The starting design is an 81-residue minibinder that sits against helices and a strand of its target, an archaeal DUF3303 domain-containing protein.

Target: MLVMQAVKHPADLCPAYNEKYRAMTVEWYEKIEQLASKHGVKFLGSYSDHMAHIVFALYDTPSMDSLLKMFAEPEMSAPLAFCKGRVFPVYDHKTTLSMIKK

Starting design: MSLREYLESKGVDPYAQEAFKVIGEWAIENGFIKPDEAKTLKLLTVAVKFMPDDYDFLYSFGRKYGFSDELTEELIDVHIN

The predicted pose of the binder on its target:
């Protein structure tokens, strides 16, 4: 299943300007593929809106349980110290079209 | 003591990394969990942080891991605002 993660941080806590939060962010990016694979999750990509201080990440996961277990890893949960986020299931447009036309 | 009151008394933001430990301490002291369930409680806490508006999922998820609805409500309460 496809799941979108959206995380936002206040501008004054941005990892670009805060050494502690920068280190957490670097570790997150360096570990995400390994830790996702550990839990059977595919990390499909991360996309940042630098002006809004929002980062989007897309996953293909066997279940919400697997994804949340991956997020509970210390390296994945550490950025919650300065970020607030949401996760939500998403569908590509072909899947949505199939559901609606039935 | 509510989880909100406990966190306030410790001066801990529920979104801070140290909050996972403090929430675990509160849950043990108030009889919601045994000490060996603190790691599993982190999983429910992460679920609340990322899915705070999906109450049906959160209660179902908490029950799956043997947690009371009252515990799930306390976690939701400190993360909504």
């Amino acid at each position: 299943m496809l799941v979108m993660q959206a995380v936002k941080h206040p501008a004054d806590l941005c990892p670009a300007y805060n050494e502690k939060y920068r280190a957490m962010t670097v570790e997150w990016y360096e570990k995400i593929e390994q830790l996702a694979s550990k839990h059977g999750v595919k990390f499909l990509g991360s996309y940042s809106d630098h002006m809004a201080h929002i980062v989007f990440a897309l996953y293909d996961t066997p279940s919400m349980d697997s994804l949340l277990k991956m997020f509970a890893e210390p390296e994945m949960s550490a950025p919650l110290a300065f970020c607030k986020g949401r996760v939500f299931p998403v569908y590509d447009h072909k899947t949505t079209l199939s559901m609606i036309k039935k | 003591m509510s989880l909100r009151e406990y966190l306030e008394s410790k001066g801990v933001d529920p979104y801070a990394q140290e909050a996972f430990k403090v929430i675990g301490e509160w849950a043990i002291e108030n009889g919601f969990i045994k000490p060996d369930e603190a790691k599993t409680l982190k999983l429910l806490t992460v679920a609340v942080k990322f899915m705070p508006d999906d109450y049906d999922f959160l209660y179902s998820f908490g029950r799956k891991y043997g947690f009371s609805d009252e515990l799930t409500e306390e976690l939701i309460d400190v993360h909504i605002n």

The binder's third helix lays Leu43, Val46 and Ala47 over target Leu68, Lys69, Phe71 and Ala72, while Phe50 forms a backbone hydrogen bond with target Val87. Its fourth helix covers target Met64, Asp65 and Leu68. Residues belong to the binder unless marked as the target's.

All structures and outcomes here come from computation, with nothing measured in the laboratory. Each round is compared with the baseline, the best design so far.

Round 1. Do Gln17Ile and Val46Trp do anything to binding?

Prediction: Yes, they weaken it greatly, so the baseline stays. Gln17, in the second helix, grazes target Ser77 and Ala78, and Val46 rests on target Phe71 and Ala72. Tryptophan may be too bulky there, but the variant cannot be placed reliably enough to tell.

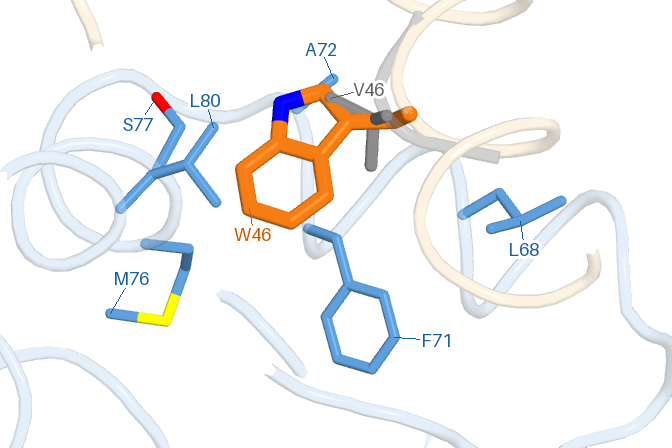
Val46Trp near target Phe71 and Ala72, with the old side chain gray, the new one orange and target residues blue. Throughout, dashed lines are the polar contacts of just the one model drawn; the description keeps to bonds found in a majority of the models.

Round 2. What is the impact of Asn81Arg on binding strength?

Prediction: Essentially none, and the baseline stands. The binder's last residue goes from brushing target Lys84 to lying against it, a contact that apparently adds little.

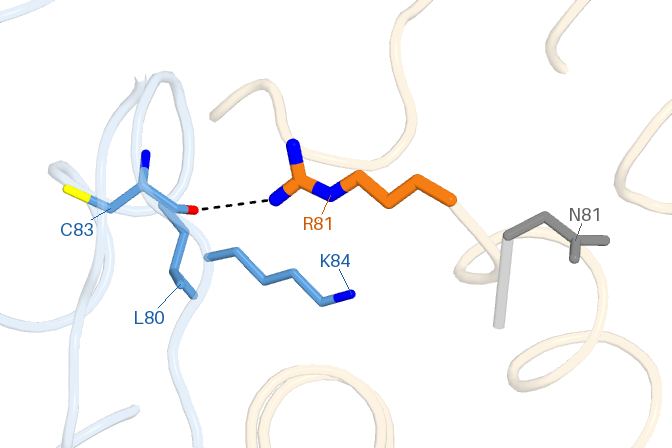
Asn81Arg beside target Leu80, Cys83 and Lys84.

Round 3. Are Tyr15Trp and Phe61Tyr harmful or helpful to the complex?

Prediction: Helpful; both enter the baseline. Loop residue 15 leans on target Lys84 before and after. In the fourth helix, Tyr61 preserves the ring's packing against target Asp65 and Leu68 and adds a hydrogen bond to that aspartate. The new hydroxyl may explain the gain, though neither substitution is tested alone.

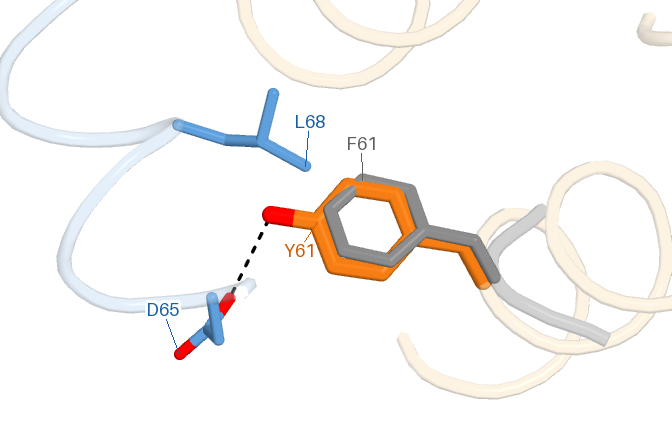
Phe61Tyr beside target Asp65 and Leu68.

Round 4. Phe50Arg: keep or toss, binding-wise?

Prediction: Either; binding is about the same, and Phe50 stays. Arginine gives up target Phe71, Gly85 and Arg86 but hydrogen-bonds to the backbone of target Cys83. Packing against target Leu80 and Val87 survives, as does the backbone bond, suggesting that the ring is dispensable.

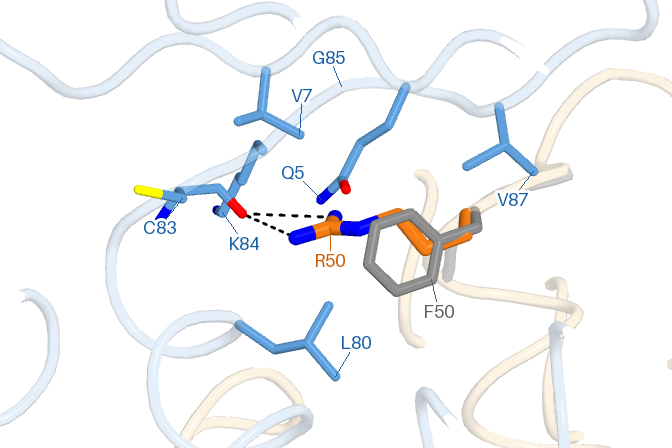
Phe50Arg among target Leu80, Cys83 and Val87.

Round 5. Does Met51His affect binding at all?

Prediction: Yes, it weakens it and is dropped. From the loop after the third helix, methionine touches target Met64 and Val87, whereas histidine reaches only the former. A polar ring probably suits this greasy patch less than a flexible, nonpolar chain does.

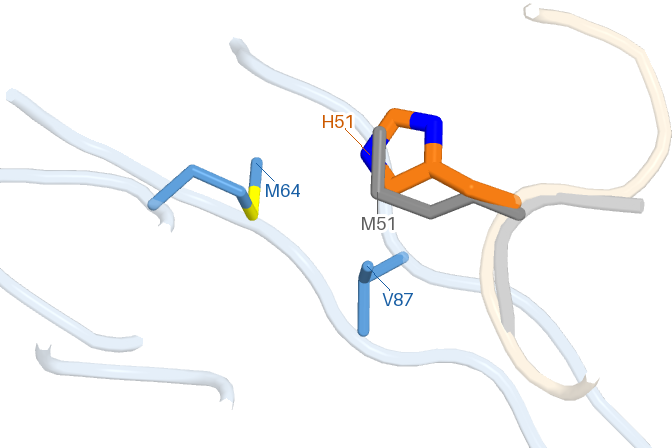
Met51His beside target Met64 and Val87.

Round 6. How does Tyr61Lys change binding strength?

Prediction: It falls sharply, so Tyr61 remains. Lysine forms a salt bridge with target Asp65 but leaves target Leu68, and Tyr65 loses its hydrogen bond to the aspartate. Charge pairing seems a poor replacement for the ring's packing.

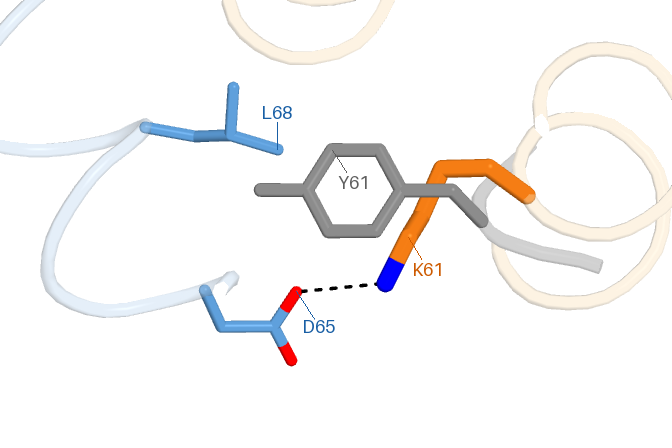
Tyr61Lys beside target Asp65 and Leu68.

Round 7. Do Phe50His and Met51Phe help or harm the complex?

Prediction: They harm it, and neither is kept. His50 retains the backbone bond and trades contact with target Arg86 for a hydrogen bond to target Gln5. Phe51 still touches target Met64 and Val87. These contacts do not clearly explain the decline.

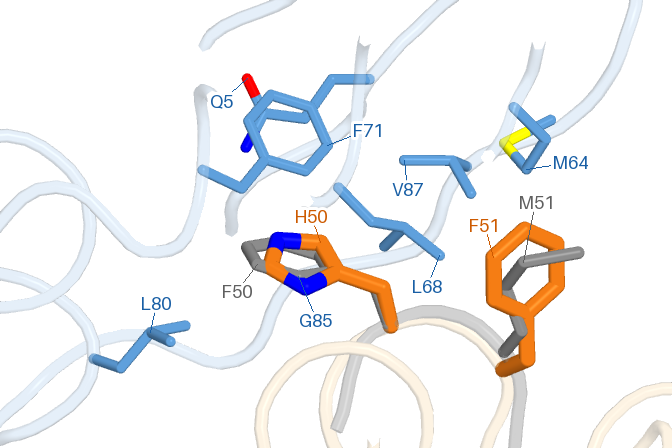
Phe50His and Met51Phe near target Gln5, Met64 and Val87.

Round 8. Lys42Tyr with Tyr65Trp: keep or toss?

Prediction: Toss; binding worsens. In the third helix, Tyr42 keeps lysine's hydrogen bond to the backbone of target Ala72 and adds packing there. In the fourth, Trp65 only skims target Asp65 and Lys69. Losing the hydroxyl that bonded to the aspartate is one plausible cost.

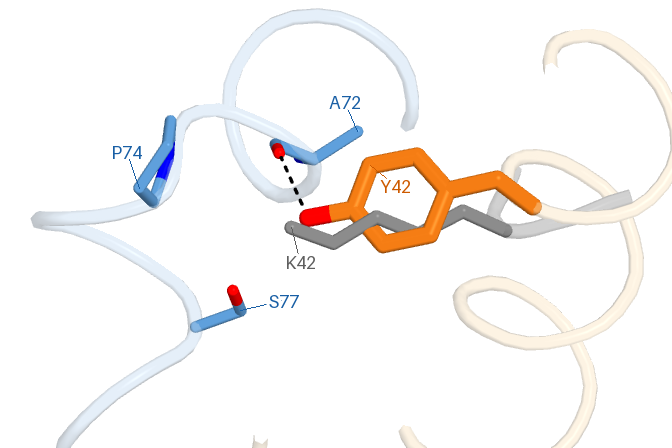
Lys42Tyr near target Ala72, Pro74 and Ser77.

Round 9. Does Tyr61Asp make any difference to binding?

Prediction: Yes, it weakens it severely and is discarded. The ring's packing and hydrogen bond vanish, leaving a negative charge beside target Asp65, which probably repels it. Tyr65 also loses its bond to that residue.

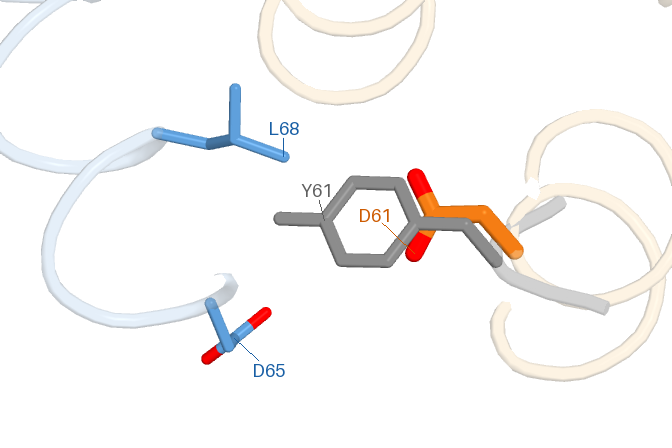
Tyr61Asp beside target Asp65 and Leu68.

Round 10. What do Ala16Ser and Lys49Met do to binding strength?

Prediction: It increases, and both join the baseline. Loop residue 16 loses its faint touch on target Ala81. In the third helix, Lys49 rests on target Leu80, while Met49 merely grazes target Leu80 and Gly85. Lys42 gains packing against target Ala72, but the contacts offer no clear explanation.

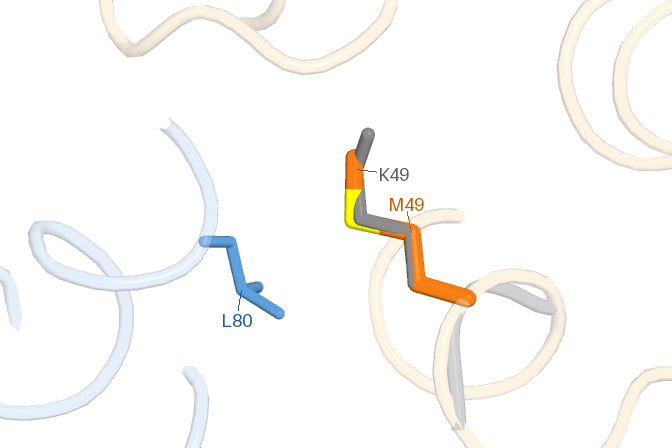
Lys49Met beside target Leu80.

Round 11. Is Tyr61Lys harmful or helpful on this baseline?

Prediction: Very harmful, so Tyr61 stays. The salt bridge to target Asp65 again comes at the expense of ring packing and Tyr65's hydrogen bond. This time Phe57 also parts from target Leu68.

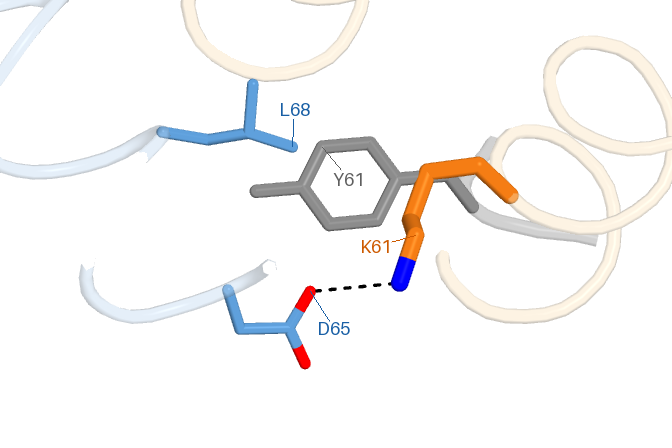
Tyr61Lys with target Asp65 and Leu68.

Round 12. Gln17Tyr with Asp53Ile: keep or toss?

Prediction: Toss; binding is far worse. Residue 17 extends its packing from target Ala78 to target Ser77, but loop residue 53 loses its salt bridge with target Arg86 and finds no lasting replacement. That loss may matter, although the substitutions cannot be separated.

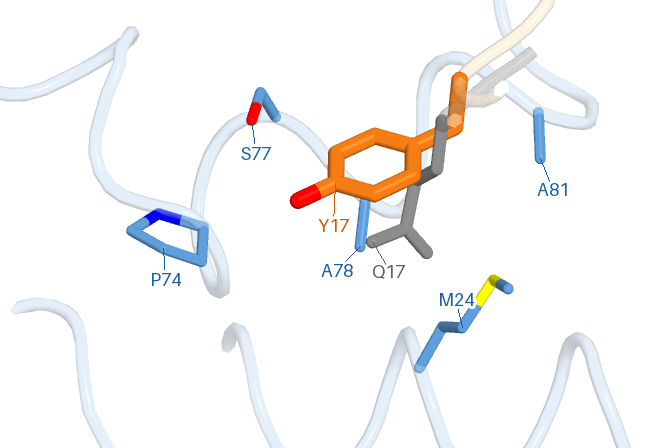
Gln17Tyr near target Ser77 and Ala78.

Round 13. Do Met51Tyr and Tyr65Trp alter binding at all?

Prediction: Yes, they weaken it, and the baseline holds. Tyr51 keeps methionine's partners and adds target Pro89. Trp65 settles against target Lys69 without tyrosine's bond to target Asp65, and Lys42 loses its bond to target Ser77. Extra packing apparently fails to compensate.

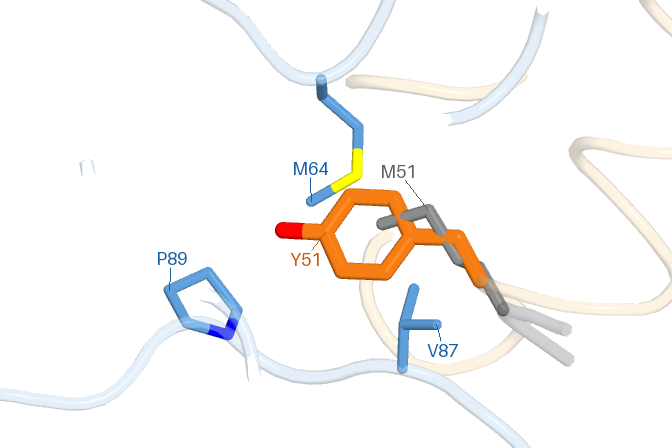
Met51Tyr near target Met64, Val87 and Pro89.

Round 14. What is the impact of Lys42Met and Asp53Ala?

Prediction: Binding strength drops steeply, and neither is adopted. Met42 still touches target Ala72 but lacks lysine's hydrogen bonds to that backbone and to target Ser77. Ala53 cannot form the salt bridge with target Arg86. Either polar loss could be responsible.

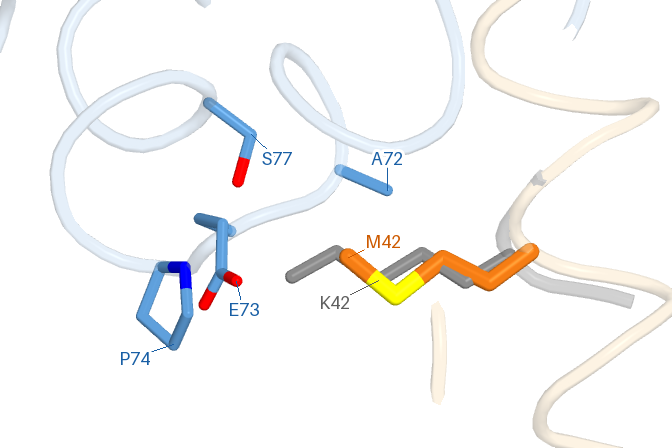
Lys42Met near target Ala72 and Ser77.

Round 15. Are Leu43Glu and Tyr61Arg harmful or helpful?

Prediction: Very harmful, so both are dropped. Glu43 adds a salt bridge to leucine's contact with target Lys69. Arg61 pairs with target Asp65 and still touches target Leu68, but Tyr65's hydrogen bond disappears. The new charge pairs seem worth less than what they displace.

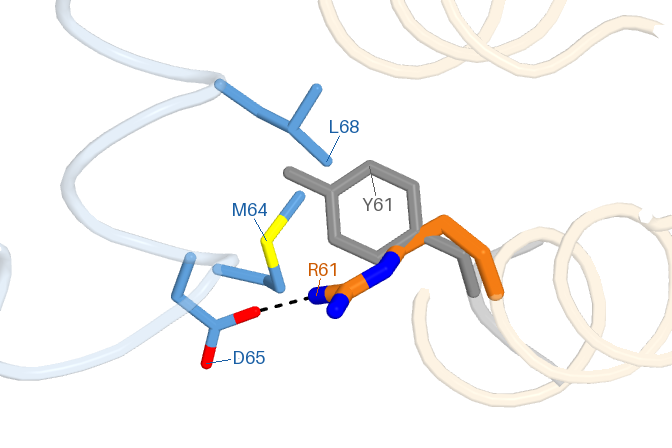
Tyr61Arg near target Met64, Asp65 and Leu68.

Round 16. Phe50Val: keep or toss?

Prediction: Keep; binding improves, making this the baseline. Valine releases target Phe71 and Arg86 but retains target Leu80, Val87 and the backbone bond. Meanwhile, Gln17 gains hydrogen bonds to target Ser77 and the backbone of target Ala78. A smaller nonpolar side chain may let the binder settle more favorably.

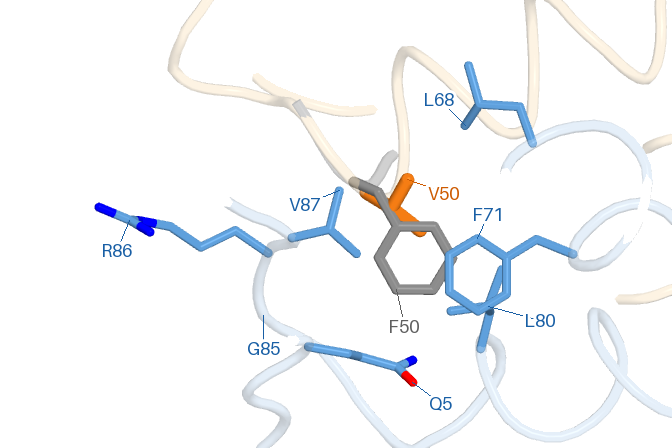
Phe50Val among target Phe71, Leu80 and Val87.

Round 17. Does Val46Phe do anything to binding?

Prediction: Yes, it weakens it greatly, so Val46 stays. The ring reaches beyond target Phe71 and Ala72 to target Ser77 and Leu80. However, Gln17 loses packing against target Ala78, Phe20 leaves target Ser77, and Lys42 loses its bond to target Ala72. The added bulk probably pries these neighbors away.

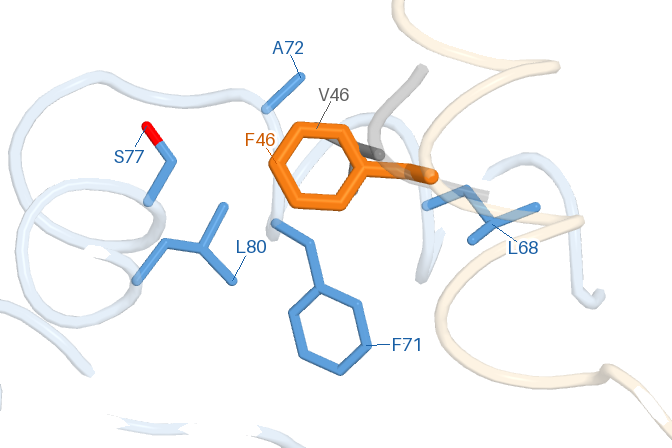
Val46Phe among target Phe71, Ala72, Ser77 and Leu80.

Round 18. How do Trp15Glu and Gln17Leu affect binding strength?

Prediction: It decreases, leaving the baseline unchanged. Glu15 stays against target Lys84 and adds a salt bridge. Leu17 touches target Ala78 and Ala81 but cannot supply glutamine's hydrogen bonds, which may account for part of the loss.

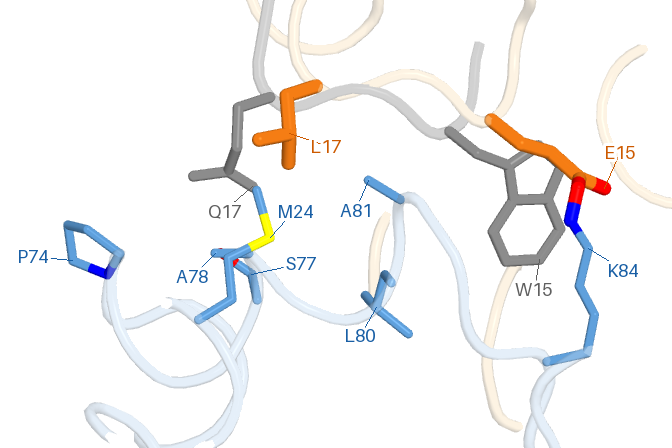
Gln17Leu and Trp15Glu near target Ser77, Ala78, Ala81 and Lys84.

Round 19. Do Ser2Lys and Met49Lys help or harm the complex?

Prediction: Neither; they are roughly neutral and are not carried forward. Residue 2 makes no lasting contact in either form. Both side chains at 49 lie against target Leu80, so lysine's hydrocarbon stem may stand in for methionine.

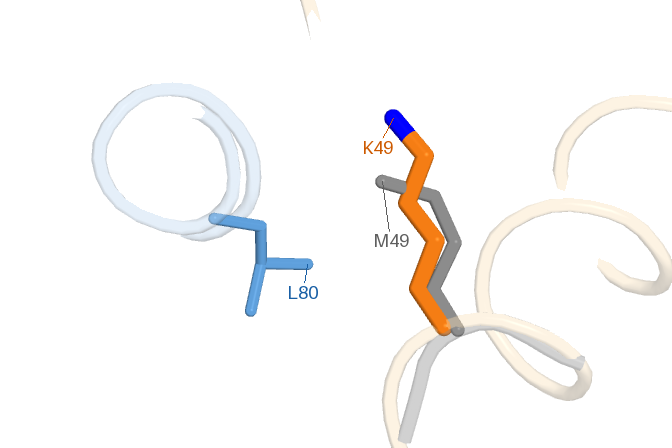
Met49Lys beside target Leu80.

The best design is the baseline from round 16, carrying Tyr15Trp, Ala16Ser, Lys49Met, Phe50Val and Phe61Tyr. It is predicted to bind far better than the starting design, with a confidently modelled interface.

Final design: MSLREYLESKGVDPWSQEAFKVIGEWAIENGFIKPDEAKTLKLLTVAVMVMPDDYDFLYSYGRKYGFSDELTEELIDVHIN

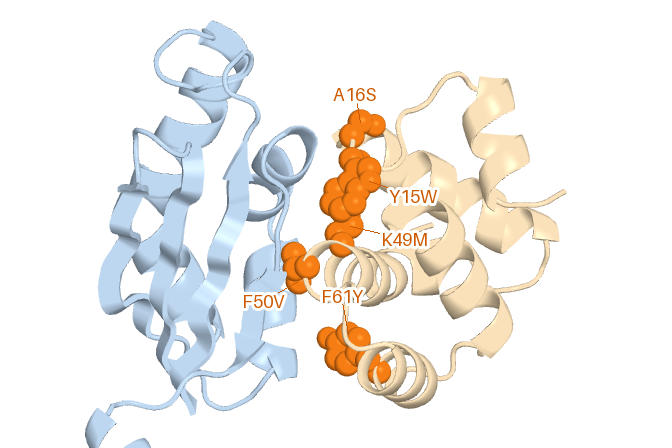
The final complex, with the target pale blue, the binder pale orange and the substituted side chains as orange spheres.

For this target, the predictions favor a nonpolar center of modest size: valine at 46 against target Phe71 and Ala72, valine at 50 against target Leu80 and backbone-bonded to target Val87, and flexible Met51 spanning target Met64 and Val87. Around target Asp65 and Leu68, they favor uncharged aromatic residues, with Phe57 and Tyr61 covering the leucine and Tyr61 and Tyr65 hydrogen-bonding to the aspartate.

They also favor keeping polar partners nearby: Gln17 and Lys42 for target Ser77 and the neighboring backbone, and Asp53 for target Arg86. That evidence is less certain because it comes from paired substitutions. The changes to avoid are a large ring at 46, a charge at 61 and histidine at 51, and probably other rings at 51 and tryptophan at 65. Any new salt bridge or packing contact should be weighed against the interactions it displaces.